# Comparing antibody variants against YaaA

The target is the bacterial S4 domain-containing protein YaaA: MTKINTDYITLGQLLKIENIVGSGGEVKLIINSLDILVNGVKENRRGRKLYPNDLIEINGQKFTIEK

The starting binder is an antibody Fv: VH: QVQLVQSGAEVKKPGASVKVSCKASGYTSFYYKFNWMRQAPGQGLEWMGWITPFRGWTTYADKFQGRVTFTLDTSISTAYMELSRLRSDDTAVYYCARGENPKTNSLDYWGQGTLVTVSS VL: DVVMTQSPLSLPVTLGQPASISCRSSQSLSSSSGDLYLHWYLQKPGQSPQLLIYLASNRASGVPDRFSGSGSGTDFTLKISRVEAEDVGVYYCMQAFYVSRTFGQGTKLEIK

Folding the sequences together gives this model.
Amino acid sequence: MTKINTDYITLGQLLKIENIVGSGGEVKLIINSLDILVNGVKENRRGRKLYPNDLIEINGQKFTIEK
Amino acid sequence: QVQLVQSGAEVKKPGASVKVSCKASGYTSFYYKFNWMRQAPGQGLEWMGWITPFRGWTTYADKFQGRVTFTLDTSISTAYMELSRLRSDDTAVYYCARGENPKTNSLDYWGQGTLVTVSS
Amino acid sequence: DVVMTQSPLSLPVTLGQPASISCRSSQSLSSSSGDLYLHWYLQKPGQSPQLLIYLASNRASGVPDRFSGSGSGTDFTLKISRVEAEDVGVYYCMQAFYVSRTFGQGTKLEIK
Repeated sequence: MTKINTDYITLGQLLKIENIVGSGGEVKLIINSLDILVNGVKENRRGRKLYPNDLIEINGQKFTIEK
Repeated sequence: QVQLVQSGAEVKKPGASVKVSCKASGYTSFYYKFNWMRQAPGQGLEWMGWITPFRGWTTYADKFQGRVTFTLDTSISTAYMELSRLRSDDTAVYYCARGENPKTNSLDYWGQGTLVTVSS
Repeated sequence: DVVMTQSPLSLPVTLGQPASISCRSSQSLSSSSGDLYLHWYLQKPGQSPQLLIYLASNRASGVPDRFSGSGSGTDFTLKISRVEAEDVGVYYCMQAFYVSRTFGQGTKLEIK
């Protein structure tokens, strides 16, 4: 569960918040090596907006967004 | 040139373990999954799982969960697949393959295969 | 797991004639951008599999243009416009949409 204090975060921001990557530069290098589903649909854009109640799966690990 | 070279054929008895290696060359392996497949004699391809060099994440197909382990030695760009508690129906050719451009998740380069024979 | 079903499982073809192989997925393989995460492989006799078509319709490097792929969400087709002797082997579809990849059963193409 990932809590946010904004209307949304991006997929790249989720990767940093969850310590999957350490920096924005690392997001660019790695994001395409991850198997990512957003609400059951394949996604690989680091700019993809994630809203409260979205379900994200990254390499089989599940994350939810809460405000 | 991208190349995946696997270790040689093995003969094992039921109950033993086998460890197959897959050495990558010709590309920066850090960004690509190592996928493992097998193919029993006369049968189709079966996906076993993958490991990523980044963070060493693994995913195993349900059928193999608890019996298979993937590991890496990043210093020599080599992935390993170890299958334990072998049975005769584990006799197969085992393949590693590169998950090409992760955006596609296709398997663009394959190792030559490693025959593992399990017999008493 | 996603079930991938190929048809036919055995495909004898006269040299020089077209061939068509069907692959059906139990779940949609379409990404948010419309990409179809379905790939085709050929395993020639005695060889490792090789990638033919990725993302449903794109030929891999070095694959002749007589091979083509098409499809929508759950239904996919591989076509060979004129079968040559070197096309003999087993054709597999594979979904790569979900973390757990799955292959179809294979279609054995042979010259009759």

The site spans a helical stretch of YaaA around Ile30 and Ser33, a strand bearing Leu37, and loops carrying Ile20, Asp35, Lys42 and Asn59. Residues are numbered sequentially along each chain, not by an antibody scheme. Nothing here is assayed: all structures and effects on binding are computed.

Each design is made from, and compared with, the best so far, called the incumbent. The first incumbent is the starting Fv, which cannot be placed reliably on the target.

## 1. Heavy-chain 54 and 103, light-chain 37

This design puts tryptophan in place of heavy-chain Phe54, proline in place of heavy-chain Lys103 and valine in place of light-chain Tyr37. It shows poorer predicted binding. The replacements enlarge a ring in CDR-H2, stiffen CDR-H3 and remove a ring from CDR-L1. Neither Fv has a dependable pose, so contacts cannot explain the loss.

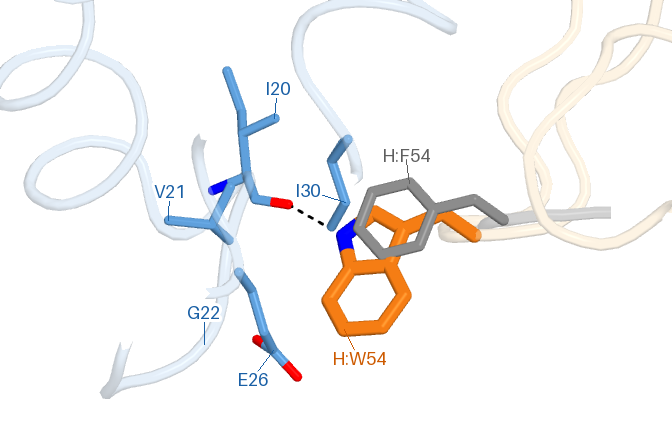
Tryptophan (orange) in place of heavy-chain Phe54 (gray), with target Ile20, Glu26 and Ile30 (blue). The close-ups each come from a single predicted structure, whose polar contacts are dashed; some don't hold up in repeat predictions, and the text doesn't count them.

## 2. Heavy-chain 55

With serine in place of heavy-chain Arg55, binding is predicted to go down. The pose stays uncertain, but this lone replacement suggests that reach or positive charge is useful at this CDR-H2 position.

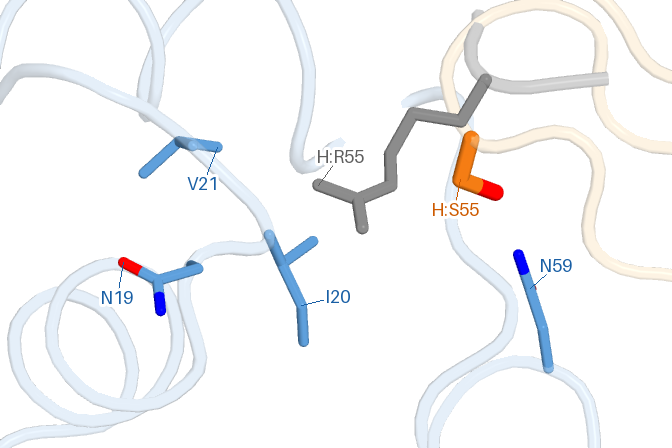
Serine in place of heavy-chain Arg55, with target Asn19, Ile20 and Asn59.

## 3. Heavy-chain 54 and 103, light-chain 32

For leucine in place of heavy-chain Phe54, threonine in place of heavy-chain Lys103 and tryptophan in place of light-chain Ser32, the predicted outcome is a loss. The heavy chain gives up a ring and a charge while CDR-L1 gains bulk. No settled pose shows which change matters.

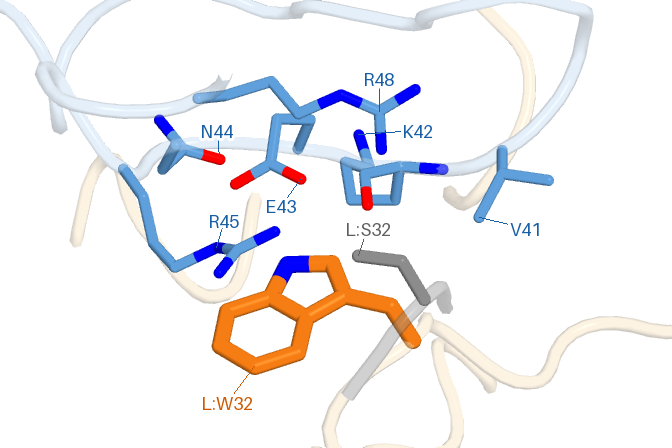
Tryptophan in place of light-chain Ser32, with target Lys42, Glu43 and Arg45.

## 4. Heavy-chain 54 and 57, light-chain 37

With tyrosine in place of both heavy-chain Phe54 and Trp57, and phenylalanine in place of light-chain Tyr37, the design loses to the incumbent on predicted affinity. All three positions stay aromatic, so ring size or hydroxyl placement may matter, though the contacts are unresolved.

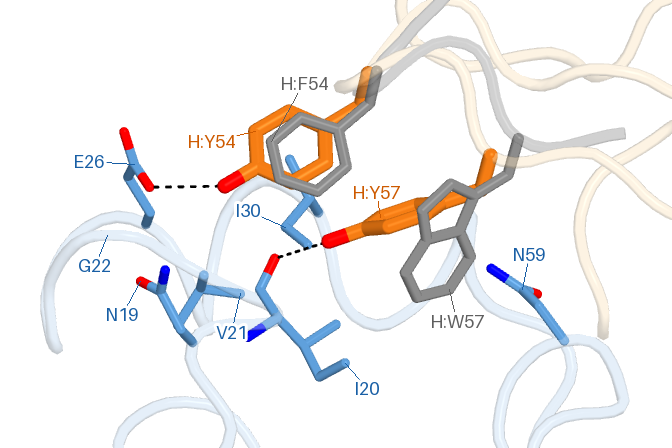
Tyrosine in place of heavy-chain Phe54 and Trp57, with target Ile20, Ile30 and Asn59.

## 5. Light-chain 37

The design with leucine in place of light-chain Tyr37 shows poorer modelled binding. Leucine is hydrophobic but has neither a flat ring nor a hydroxyl. Without a trustworthy pose, the value of those features is only an inference.

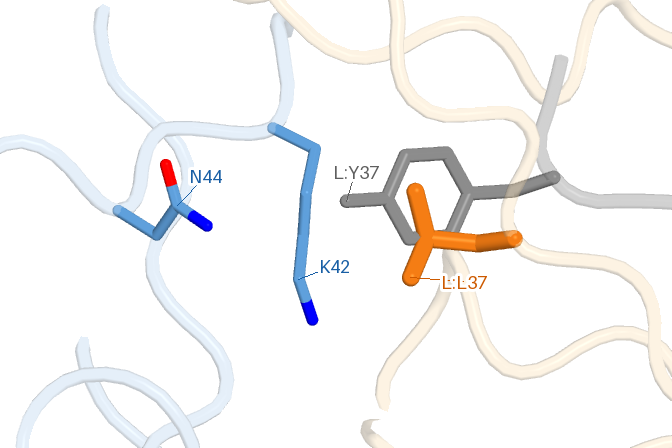
Leucine in place of light-chain Tyr37, with target Lys42 and Asn44.

## 6. Light-chain 97

If glutamate goes in place of light-chain Phe97, binding is expected to fall. The geometry remains unclear, but this CDR-L3 position may prefer a ring to a charged group, which is costly to shield from water.

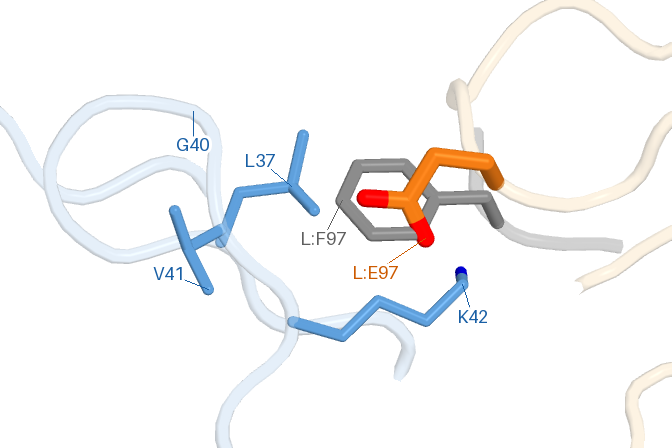
Glutamate in place of light-chain Phe97, with target Leu37, Val41 and Lys42.

## 7. Heavy-chain 54 and 55, light-chain 101

Tryptophan goes in place of heavy-chain Phe54, and threonine in place of both heavy-chain Arg55 and light-chain Arg101. The computed outcome is a loss. Removing positive charges from CDR-H2 and CDR-L3 could contribute, as could the larger ring, and no reliable contacts separate these possibilities.

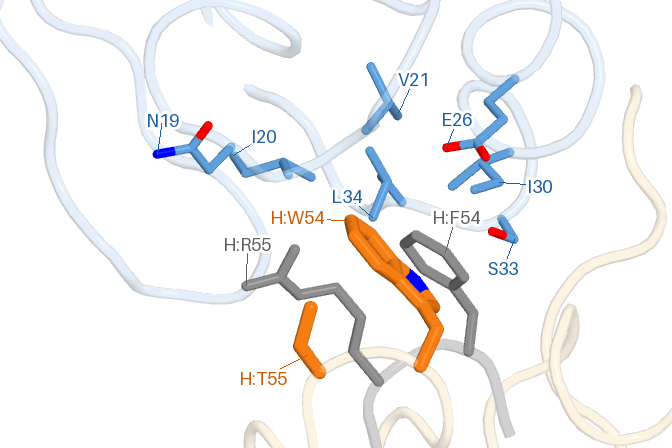
Tryptophan and threonine in place of heavy-chain Phe54 and Arg55, with target Asn19, Ile20 and Ile30.

## 8. Heavy-chain 33, 34 and 55

The heavy chain takes proline in place of Lys33, tryptophan in place of Phe34 and glutamate in place of Arg55. Against the incumbent, it loses on modelled affinity. The first two replacements could reshape CDR-H1, and the third reverses a charge. The pose is too uncertain to identify a cause.

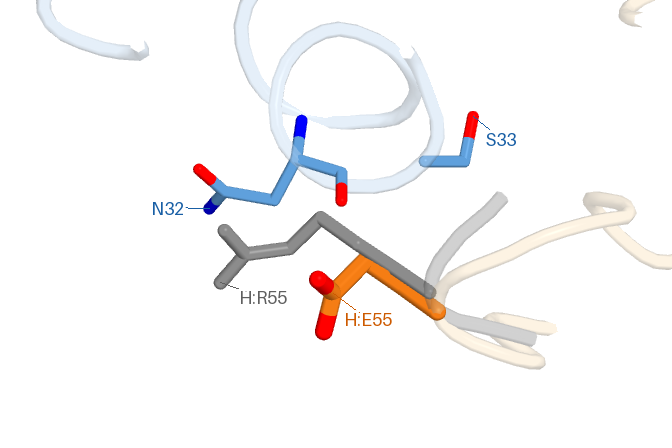
Glutamate in place of heavy-chain Arg55, with target Asn32 and Ser33 and the old binder overlaid on the new pose.

## 9. Light-chain 31

The design with phenylalanine in place of light-chain Ser31 shows weaker predicted binding. A bulky ring may fit poorly in this serine-rich part of CDR-L1, although no firm pose confirms it. The starting Fv is still the incumbent.

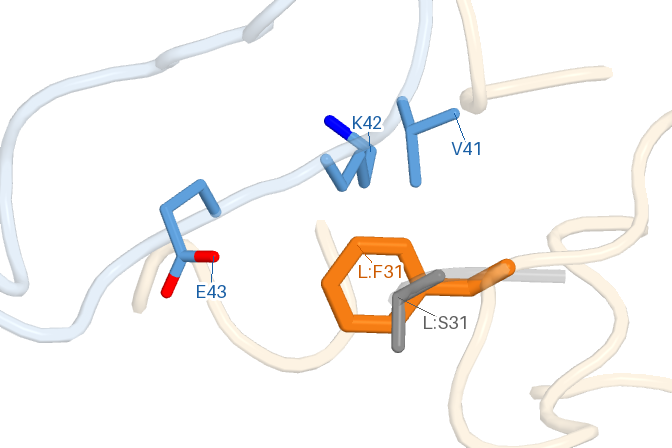
Phenylalanine in place of light-chain Ser31, with target Val41, Lys42 and Glu43.

## 10. Light-chain 97

With tyrosine in place of light-chain Phe97, binding is predicted to go up, and this design becomes the incumbent.

The Fv now has a well-defined pose. The ring rests against target Leu37, Val41 and Lys42, while the hydroxyl hydrogen-bonds to the backbone of target Gly40 and Lys42. The tyrosine's own backbone also bonds to that lysine. Since the hydroxyl is the only addition, it plausibly helps settle this particular Fv on the target.

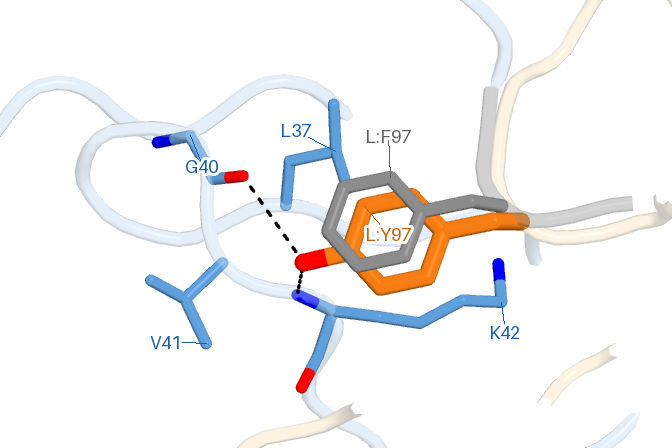
Tyrosine in place of light-chain Phe97, with target Leu37, Gly40, Val41 and Lys42.

## 11. Light-chain 32, 37 and 99

The light chain takes aspartate in place of Ser32, glutamine in place of Tyr37 and glutamate in place of Val99. Relative to the incumbent, the predicted outcome is a large loss.

In the incumbent, light-chain Ser32 hydrogen-bonds to target Glu43 and the backbone of target Lys42. Light-chain Tyr37 lies against that lysine, and light-chain Val99 against target Asn59. The new design has no reliable pose. Aspartate may repel target Glu43, and the other replacements may spoil packing, but their effects cannot be separated.

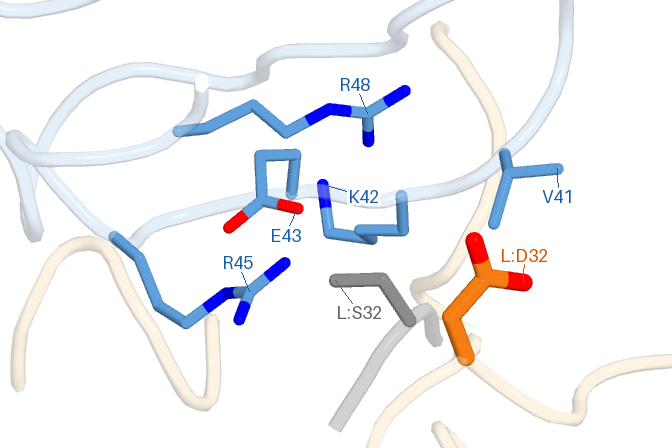
Aspartate in place of light-chain Ser32, overlaid on the earlier design's pose, with target Lys42, Glu43 and Arg45.

## 12. Heavy-chain 55, light-chain 37 and 97

With lysine in place of heavy-chain Arg55 and phenylalanine in place of both light-chain Tyr37 and Tyr97, the design loses heavily on predicted affinity.

The incumbent's arginine bonds to the backbone of target Asn19 and leans on target Ile20, while both tyrosines contact target Lys42. After the replacements, the pose becomes uncertain. Losing the hydroxyls, including the one that bonds to the target backbone, may contribute, but no single replacement can be blamed.

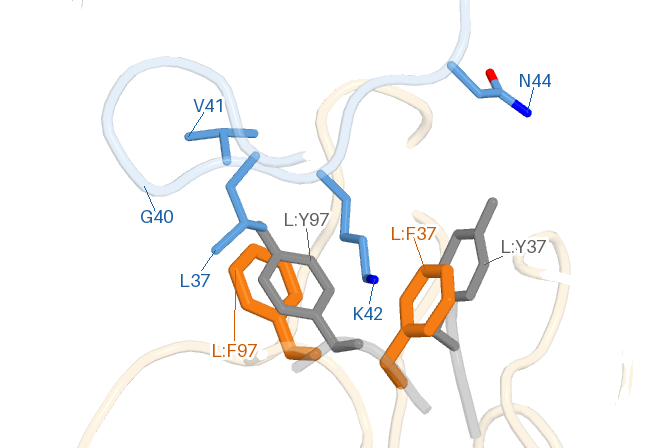
Phenylalanine in place of light-chain Tyr37 and Tyr97, with target Leu37, Gly40 and Lys42.

## 13. Heavy-chain 55 and 105, light-chain 97

This design has lysine in place of heavy-chain Arg55, glycine in place of heavy-chain Asn105 and phenylalanine in place of light-chain Tyr97. It shows far better predicted binding, and all three replacements carry forward.

Lysine keeps the contacts with target Asn19 and Ile20. Phenylalanine keeps the ring packing and its own backbone bond, losing the hydroxyl's bonds. Glycine, in CDR-H3, gives up a hydrogen bond to target Asp35 and makes no lasting contact. Meanwhile, light-chain Val99 comes to rest against that aspartate, and light-chain Arg101 nears target Lys42, a potentially repulsive pairing.

These contacts do not readily explain so large a gain. The differences from design 12 are the glycine and the retained light-chain Tyr37, so either or both may matter. Glycine perhaps makes room for the neighbouring loops to settle.

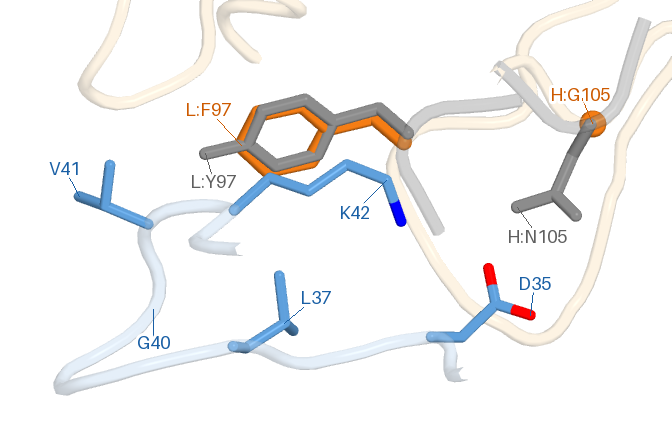
Phenylalanine in place of light-chain Tyr97 and glycine in place of heavy-chain Asn105, with target Asp35, Leu37 and Lys42.

## 14. Heavy-chain 52 and 55, light-chain 30

If leucine goes in place of both heavy-chain Thr52 and light-chain Ser30, and arginine in place of heavy-chain Lys55, binding is expected to rise. This design becomes the incumbent.

In CDR-H2, threonine has no persistent contact, whereas leucine grazes target Ile30, Ser33, Leu34 and Asn59. Arginine keeps the backbone bond to target Asn19 and trades packing against target Ile20 for a bond to its backbone, which suits arginine's forked, donor-rich tip. Light-chain position 30 only brushes target Val41 either way.

Nearby, the backbone of heavy-chain Tyr31 gains a bond to target Ser33, and heavy-chain Phe54 shifts from target Ile20 to Glu26. The gain may reflect this collective adjustment.

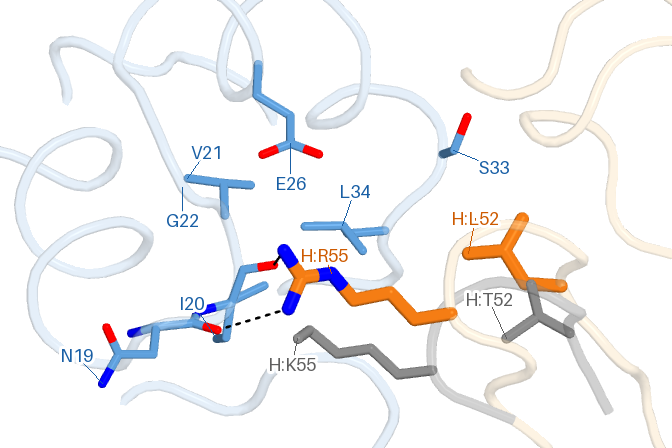
Arginine and leucine in place of heavy-chain Lys55 and Thr52, with target Asn19, Ile20, Ser33 and Leu34.

## 15. Light-chain 97

For tyrosine in place of light-chain Phe97, the predicted outcome is a wash, and the incumbent stays. The hydroxyl again bonds to the backbone of target Gly40 and Lys42, with the same ring contacts. Unlike in design 10, the pose is already established, so these bonds may merely repay the cost of taking the hydroxyl out of water.

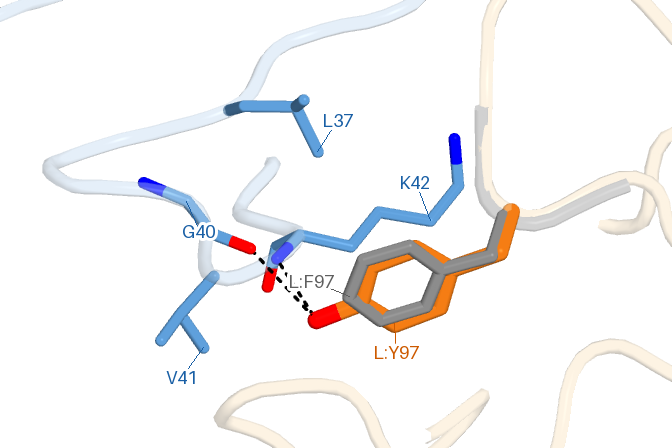
Tyrosine in place of light-chain Phe97, with target Leu37, Gly40, Val41 and Lys42.

## What the predictions favor

Design 14 is the best overall, with a confidently modelled interface and far better predicted binding than the start: VH: QVQLVQSGAEVKKPGASVKVSCKASGYTSFYYKFNWMRQAPGQGLEWMGWILPFRGWTTYADKFQGRVTFTLDTSISTAYMELSRLRSDDTAVYYCARGENPKTGSLDYWGQGTLVTVSS VL: DVVMTQSPLSLPVTLGQPASISCRSSQSLLSSSGDLYLHWYLQKPGQSPQLLIYLASNRASGVPDRFSGSGSGTDFTLKISRVEAEDVGVYYCMQAFYVSRTFGQGTKLEIK

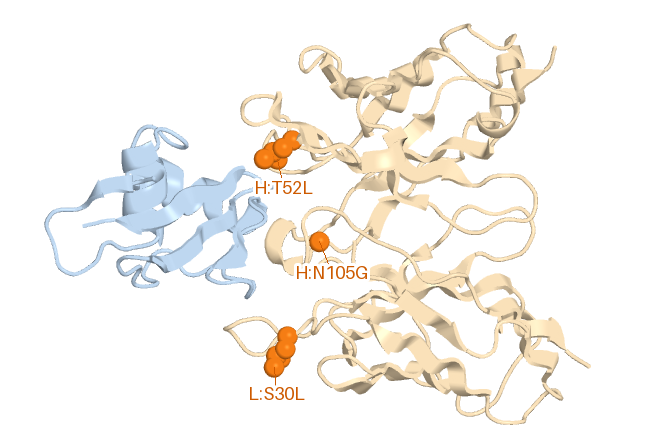
The whole complex, with YaaA pale blue, the Fv pale orange and side chains that differ from the start as orange spheres.

Its net changes are heavy-chain Leu52 and Gly105 and light-chain Leu30, none tested alone.

On the heavy chain, the predictions favor aromatic side chains for packing: Tyr31 against target Leu29 and Ile30, Phe54 against target Glu26 and Ile30, and Trp57 against target Ile20 and Asn59. Heavy-chain position 55 suits a long, positive hydrogen-bond donor that reaches the target backbone. Heavy-chain Pro102 and Lys103 meet target Ser33 and Asn32, respectively, while heavy-chain Lys33 and light-chain Arg101 form salt bridges with target Asp35.

Around target Lys42, the predictions favor small, polar light-chain residues at 31 and 32, tyrosine at 37, and phenylalanine or tyrosine at 97, where the hydroxyl's value depends on the rest of the Fv. They disfavor serine at heavy-chain 55 and, on the light chain, phenylalanine at 31, leucine at 37 and glutamate at 97. Acidic residues at light-chain 32 and 99 also look risky, though that evidence comes only from a combined replacement.